A minibinder against the ribonuclease VapC, substitution by substitution

The target is the ribonuclease VapC from Halobacteriales, or possibly one domain of it. The site combines hydrophobic side chains from its strands and loops with helical surfaces that carry polar and charged groups.

Target sequence: MLFLDTSAILAYKRDESDAVSYLDDNEPWFTSTICIYEFVNGAMWRDDISAHVARQSIGGVRSIDLSETVAMEAARIQNELRHGGDEMSVRDLLIAATARSTGAELVVADEDFETEYLTDLMTVTNLRN

Starting binder, 63 residues: SRLERIRKLYEAHRASFNGFKAEKASSPANEARIDVFRQVALILQRELRAEGVTDLPDESELQ

Predicted starting complex, target first:
């Protein structure tokens, strides 16, 4: 069971061998509504398609809503990280907190995603390393 | 099989949701788990139903 960052969804859609192999072996797939926005908006621009068509192109990925309870948990995690000097971007933190709350493994494909700060809190895989 | 993996994940998330809800859980971390485990369980339940599984509880039991 995987929770996919936008970068992992894109790597899969580009048919990158590491992403395809890893995701195909680890169904089902979940993502944040934040990542749904990022993928759909990007695909509408890149491919000149409707939001509906873009969403259907990743119909195998299930979305998890960003709730107030998750936002509150994310704020507490950030406060702890700040005390250690390890503050994350708000976007990355909200995605990570949602993934952690699912019990799924967070999968990213982005060298700039600060997965190092999360390894004591949850299971994280970065396909870029 | 894929269907067996989905069913095991559904049953685990439903059981955990009920367990978290039954605890004297005042912590915000536990509230986030209750909310998100409910969402995951509902999604997986609907997938099992779409695959032809008929002996599933009413979705209202995840409220």
């Amino acid at each position: 069971m995987l929770f996919l960052d936008t970068s992992a969804i894109l790597a899969y859609k580009r048919d990158e061998s590491d992403a395809v192999s890893y995701l195909d072996d680890n169904e089902p797939w979940f993502t944040s509504t934040i990542c749904i926005y990022e993928f759909v908006n990007g695909a509408m621009w890149r491919d000149d398609i409707s939001a509906h068509v873009a969403r259907q192109s990743i119909g195998g990925v299930r979305s998890i809503d960003l709730s107030e309870t998750v936002a509150m948990e994310a704020a507490r995690i950030q406060n702890e990280l700040r005390h250690g000097g390890d503050e994350m971007s708000v976007r990355d933190l909200l995605i990570a907190a949602t993934a952690r709350s699912t019990g799924a493994e967070l999968v990213v494909a982005d060298e700039d995603f600060e997965t190092e700060y999360l390894t004591d809190l949850m299971t994280v895989t970065n396909l870029r390393n | 099989s894929r269907l067996e993996r989905i069913r095991k994940l559904y049953e685990a998330h439903r059981a955990s949701f009920n367990g978290f809800k039954a605890e004297k859980a005042s912590s915000p971390a536990n509230e986030a788990r209750i909310d998100v485990f409910r969402q995951v369980a509902l999604i997986l339940q609907r997938e099992l139903r779409a695959e032809g599984v008929t002996d599933l509880p009413d979705e209202s039991e995840l409220q």

Both the structures and the outcomes are computed rather than measured, so read every effect on binding as a prediction. Each mutant is made from the best design so far and compared with it.

1. Binder Phe37 to Met, in helix 2. The starting design cannot be placed reliably on the target, so the phenylalanine's contacts are unknown. The substitution likely makes a much tighter binder. The complex now has a defined arrangement, with Met37 against target Thr102, perhaps because a slimmer, flexible chain fits where a ring does not. Met37 is carried forward.

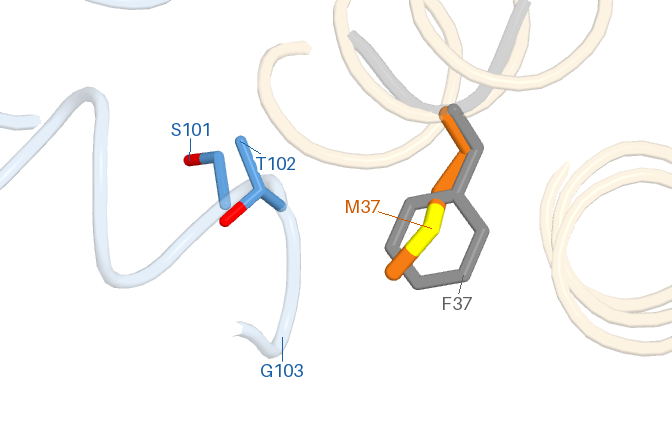
Phe37 to Met with target Ser101, Thr102 and Gly103; the old side chain is gray, the new one orange and target residues blue. These views use one predicted model apiece and draw its polar contacts as dashes; the text counts only contacts that most of the models share.

2. Binder Ala32 to Lys, in helix 2, where the methyl group rests on target Thr69 and Val70. Binding-wise, this mutant is predicted to be severely impaired. It has no dependable docking position, suggesting that a long, charged chain does not fit this close approach. Ala32 stays.

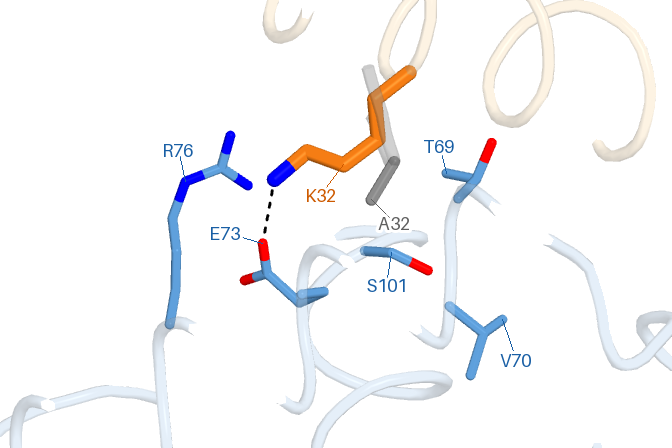
Ala32 to Lys, with target Thr69, Val70 and Glu73.

3. Binder Leu9 to Lys, in helix 1. The leucine touches target Met1 and Pro28. Modeling suggests that the substitution greatly loosens binding, and no clear complex emerges. A charge is probably costly to bury against these nonpolar partners, so Leu9 is retained.

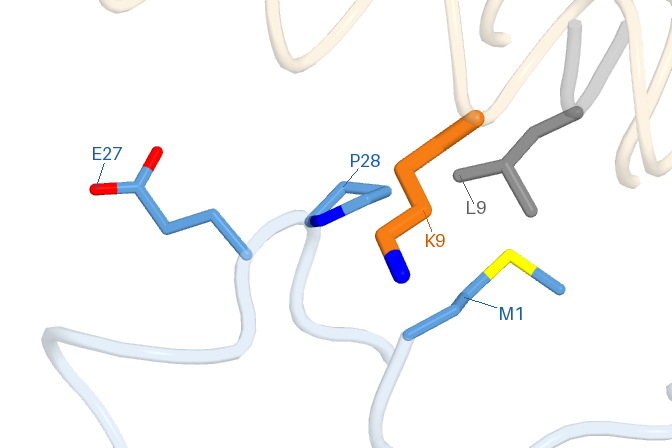
Leu9 to Lys, with target Met1, Glu27 and Pro28.

4. Binder Arg33 to Val, in helix 2. The arginine lies near target Arg100, another positive charge. Engagement with the target likely fades sharply, and the binder's placement becomes uncertain. Removing an apparent repulsion is not enough, and the contacts do not explain the loss. Arg33 stays.

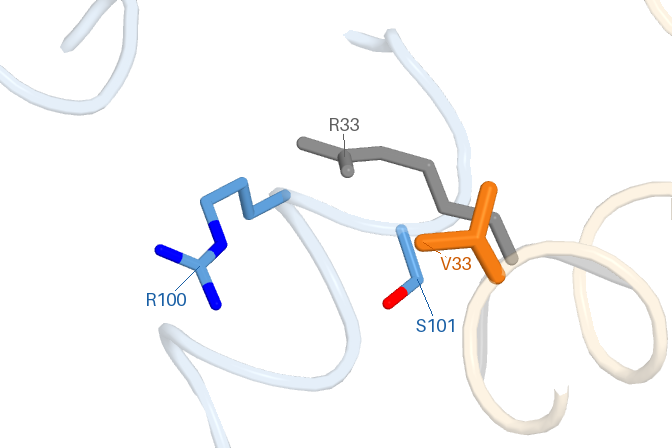
Arg33 to Val, with target Arg100 and Ser101.

5. Binder Arg33 to Leu replaces the same arginine beside target Arg100. This likely makes a far looser binder, again without a reliable placement. Leucine suits helices well, so valine's weak helix preference cannot explain both results. The position may need arginine's length or polarity, and Arg33 is kept.

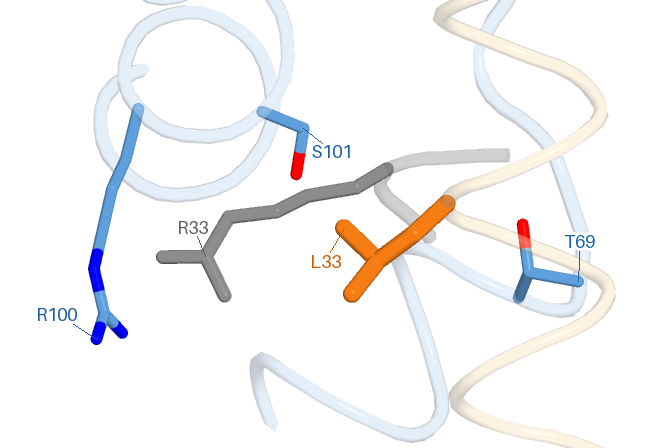
Arg33 to Leu, laid onto the earlier design's pose, with target Thr69, Arg100 and Ser101.

6. Binder Leu44 to Val, in helix 2, where leucine lies against target Phe30. Predicted binding is strongly impaired, with no well-defined complex. The shorter, beta-branched valine may fail to reach the aromatic ring and may also weaken the helix. Leu44 remains.

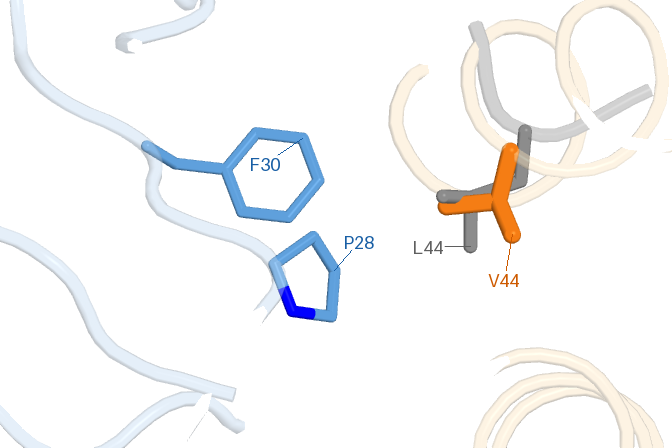
Leu44 to Val, with target Pro28 and Phe30.

7. Binder Ala32 to Thr revisits the contact with target Thr69 and Val70. The modeled complex suggests that this loosens binding. Threonine keeps both partners, reaches target Glu73 and hydrogen-bonds to the Thr69 backbone. However, binder Glu31 loses target Thr69, and binder Met37 loses target Thr102. The added bulk probably nudges the helix away, so Ala32 stays.

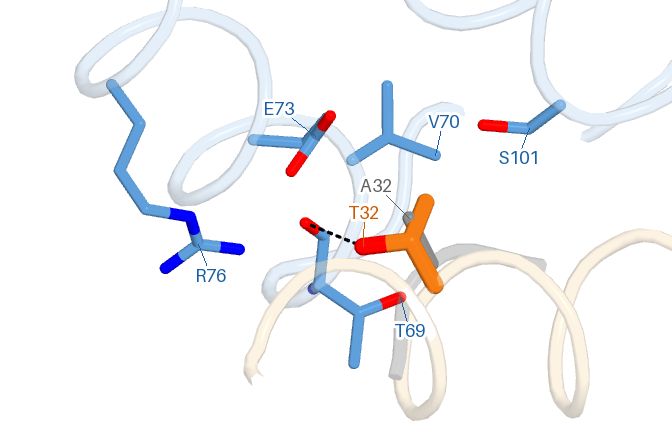
Ala32 to Thr, with target Thr69, Val70 and Glu73.

8. Binder Ile6 to Phe, in helix 1, where isoleucine touches target Pro28. Engagement with the target likely intensifies. The ring covers target Glu27 as well as Pro28, and binder Val36 gains contact with target Ile64. Aromatic faces often sit well against proline, which may explain the gain. Phe6 is carried forward.

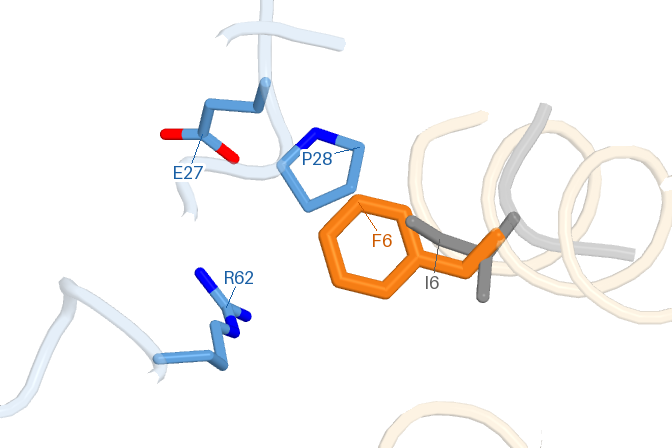
Ile6 to Phe, with target Glu27, Pro28 and Arg62.

9. Binder Val40 to Asn, in helix 2. The valine nestles among target Met1, Phe30 and Thr102. The substitution likely makes a much looser binder, with no trustworthy bound arrangement. An amide in this largely hydrophobic patch would presumably give up water without finding good hydrogen-bond partners. Val40 is retained.

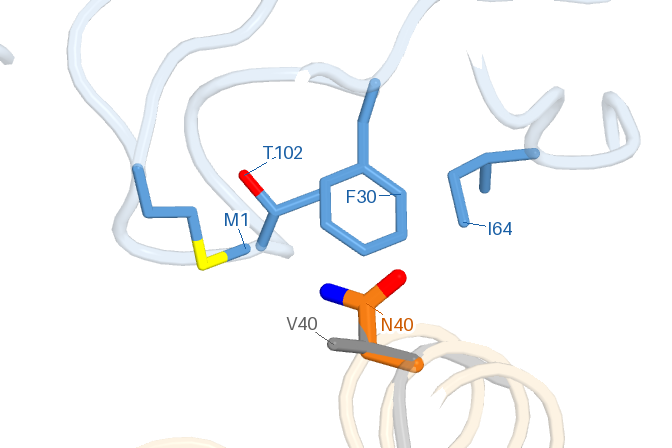
Val40 to Asn, laid onto the earlier design's pose, with target Met1, Phe30, Ile64 and Thr102.

10. Binder Met37 to Asn changes the residue resting on target Thr102. Binding-wise, the mutant is predicted to be improved. Asn37 hydrogen-bonds to the backbone of target Ser101, and binder Gln39 now touches target Asp65, although binder Asp35 loses its hydrogen bond to target Thr69. Taken together, Phe, Met and Asn suggest that less bulk, and perhaps more polarity, suits this spot. Asn37 is carried forward.

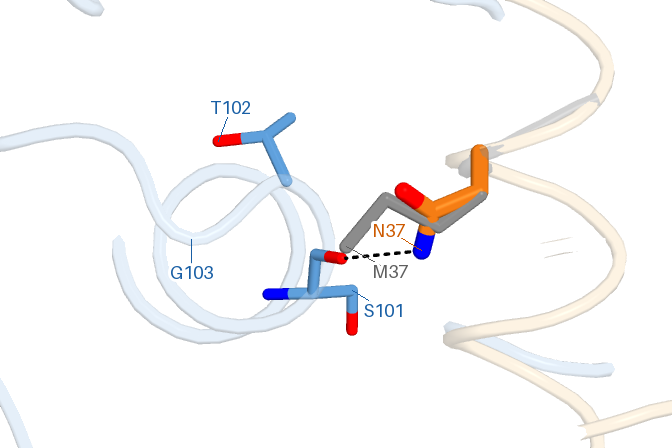
Met37 to Asn, with target Ser101, Thr102 and Gly103.

11. Binder Glu47 to Tyr, in helix 2. The glutamate forms a salt bridge with target Arg62. The modeled complex suggests that the substitution loosens binding. Tyrosine only grazes Arg62, and binder Gln39 loses target Asp65. Binder Arg2 is no longer near the like charge of Arg62, but that relief apparently cannot repay the lost ion pair. Glu47 stays.

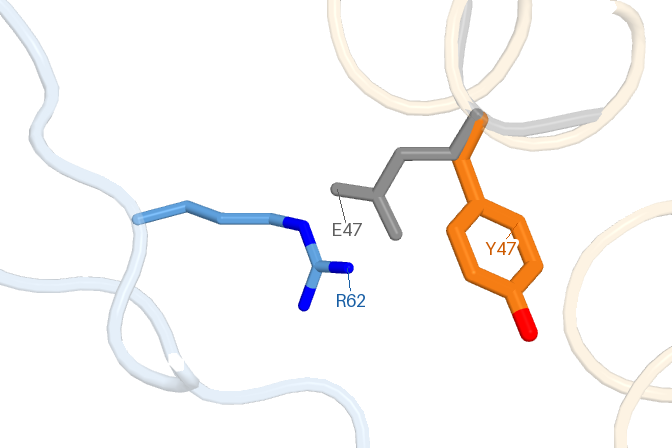
Glu47 to Tyr, with target Arg62.

12. Binder Ala32 to Gln again replaces the methyl on target Thr69 and Val70. Engagement likely fades substantially. Glutamine keeps those contacts, adds target Glu73 and Ser101, and hydrogen-bonds to Ser101 and the target Ala97 backbone, while binder Asp35 regains its bond to Thr69. Yet binder Pro28 leaves target Met72 and Glu73, and the binder Ala29 backbone loses its hydrogen bond to Glu73. The larger residue seems to pry off the start of helix 2, so Ala32 remains.

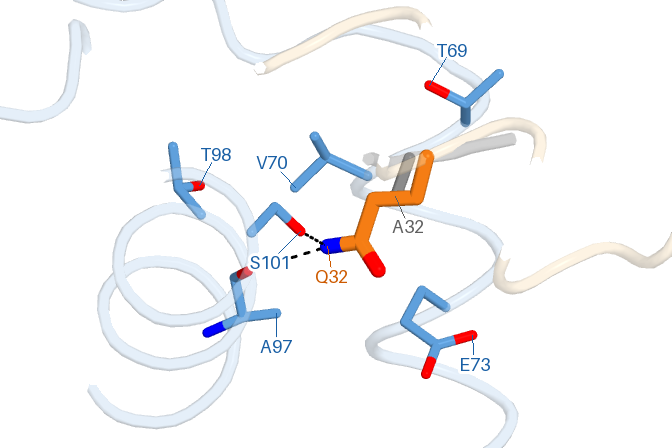
Ala32 to Gln, with target Thr69, Val70, Glu73, Ala97 and Ser101.

13. Binder Val36 to Gly, in helix 2, where valine contacts target Ile64, Ser101 and Thr102. This likely makes a tighter binder. Glycine only brushes Ser101 and Thr102, binder Pro28 loses target Met72, and binder Asn37 loses its bond to Ser101. These contacts do not explain the gain, though relief of crowding is one possibility. Gly36 is carried forward.

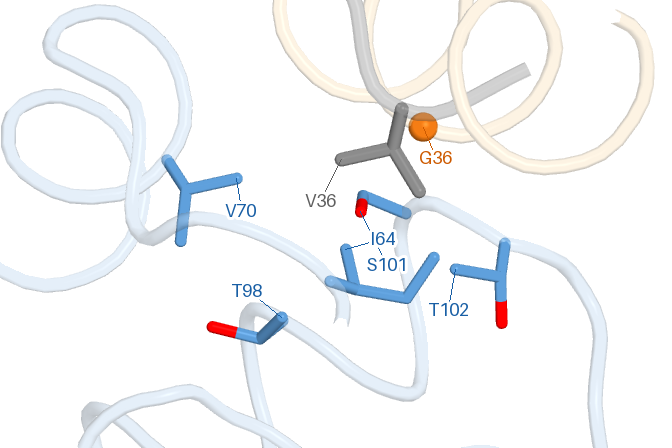
Val36 to Gly, with target Ile64, Ser101 and Thr102.

14. Binder His13 to Phe, in helix 1. The histidine touches target Met1 and hydrogen-bonds to the target Thr102 backbone. Predicted binding is heavily impaired. Phe13 finds no lasting contact, and the interface shifts: target Pro28 meets binder Ala12 and Leu44 instead of Phe6, and binder Arg2 loses its salt bridge to target Glu27. Histidine's hydrogen bond, which a phenyl ring cannot supply, probably helps position helix 1. His13 is kept.

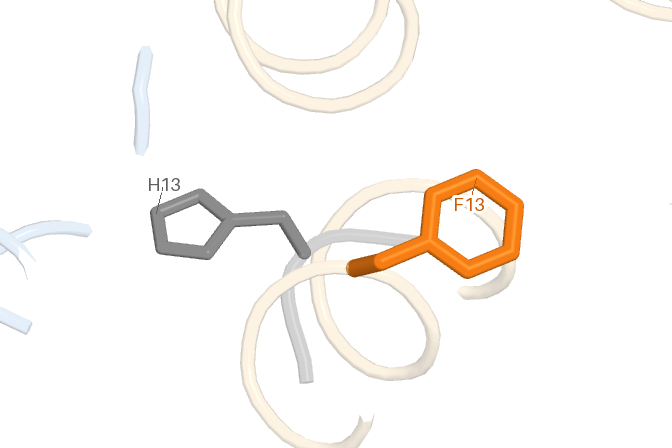
His13 to Phe, with the old binder laid onto the new pose and no target residues drawn.

15. Binder Ile43 to Thr, in helix 2, where isoleucine lies against target Phe30 and Arg62. The modeled complex suggests essentially no change in binding. Threonine keeps both contacts, although binder Val40 loses target Met1. Its similar beta-branched shape may be sufficient here. With no clear gain, Ile43 stays.

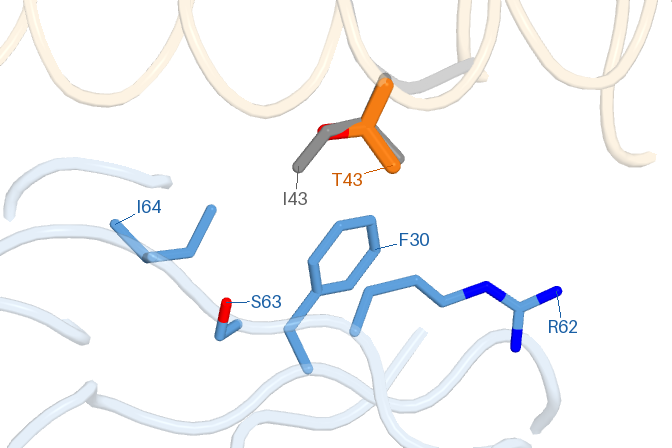
Ile43 to Thr, with target Phe30, Arg62, Ser63 and Ile64.

16. Binder Ala32 to Arg alters the contact with target Thr69 and Val70. Engagement with the target likely fades markedly. Arginine lies instead against target Glu73 and the like-charged Arg100, while binder Pro28 and Ala29 both lose Glu73. As with the other substitutions here, size is the probable problem, perhaps compounded by repulsion. Ala32 is retained.

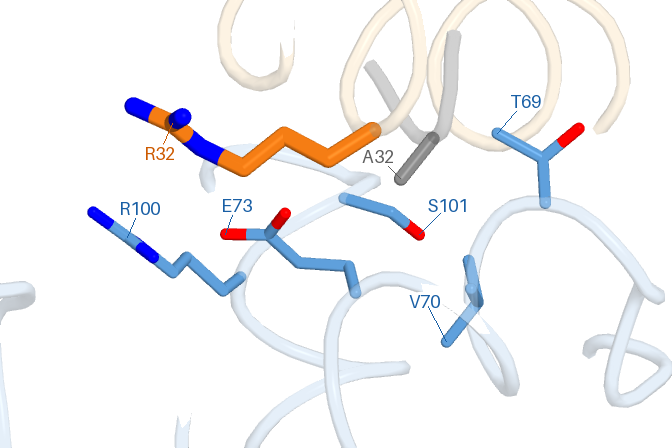
Ala32 to Arg, with target Thr69, Val70, Glu73 and Arg100.

The best design overall is mutant 13, which differs from the start by Ile6 to Phe, Val36 to Gly and Phe37 to Asn. It has a confidently modeled interface and is predicted to bind far better than the starting design.

Final sequence: SRLERFRKLYEAHRASFNGFKAEKASSPANEARIDGNRQVALILQRELRAEGVTDLPDESELQ

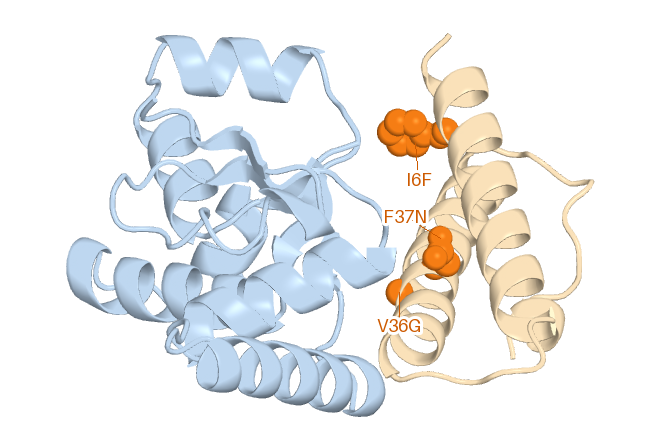
The whole final complex, with the target pale blue, the binder pale orange and side chains that differ from the start as orange spheres.

So what does this target want? The predictions favor a hydrophobic center, with binder Val40 and Leu44 on target Phe30, and binder Leu9 and an aromatic residue at position 6 around target Pro28. Binder position 43 accepts either Ile or Thr. Polar contacts surround this center, notably binder His13 to the target Thr102 backbone and binder Glu47 to target Arg62. Binder Arg2, Asp35 and Gln39 also bond to target Glu27, Ser67 and the Asp65 backbone, respectively, though no mutant tests them directly.

Toward the start of binder helix 2, the predictions favor little bulk: Ala at 32, Gly at 36 and Asn at 37. They argue against enlarging position 32, even when that adds hydrogen bonds, because neighboring contacts tend to be lost. They also disfavor a charge at 9, an amide at 40, a shorter chain at 44, Phe at 13, Tyr at 47, and hydrophobic replacements for binder Arg33, despite the like charge it faces.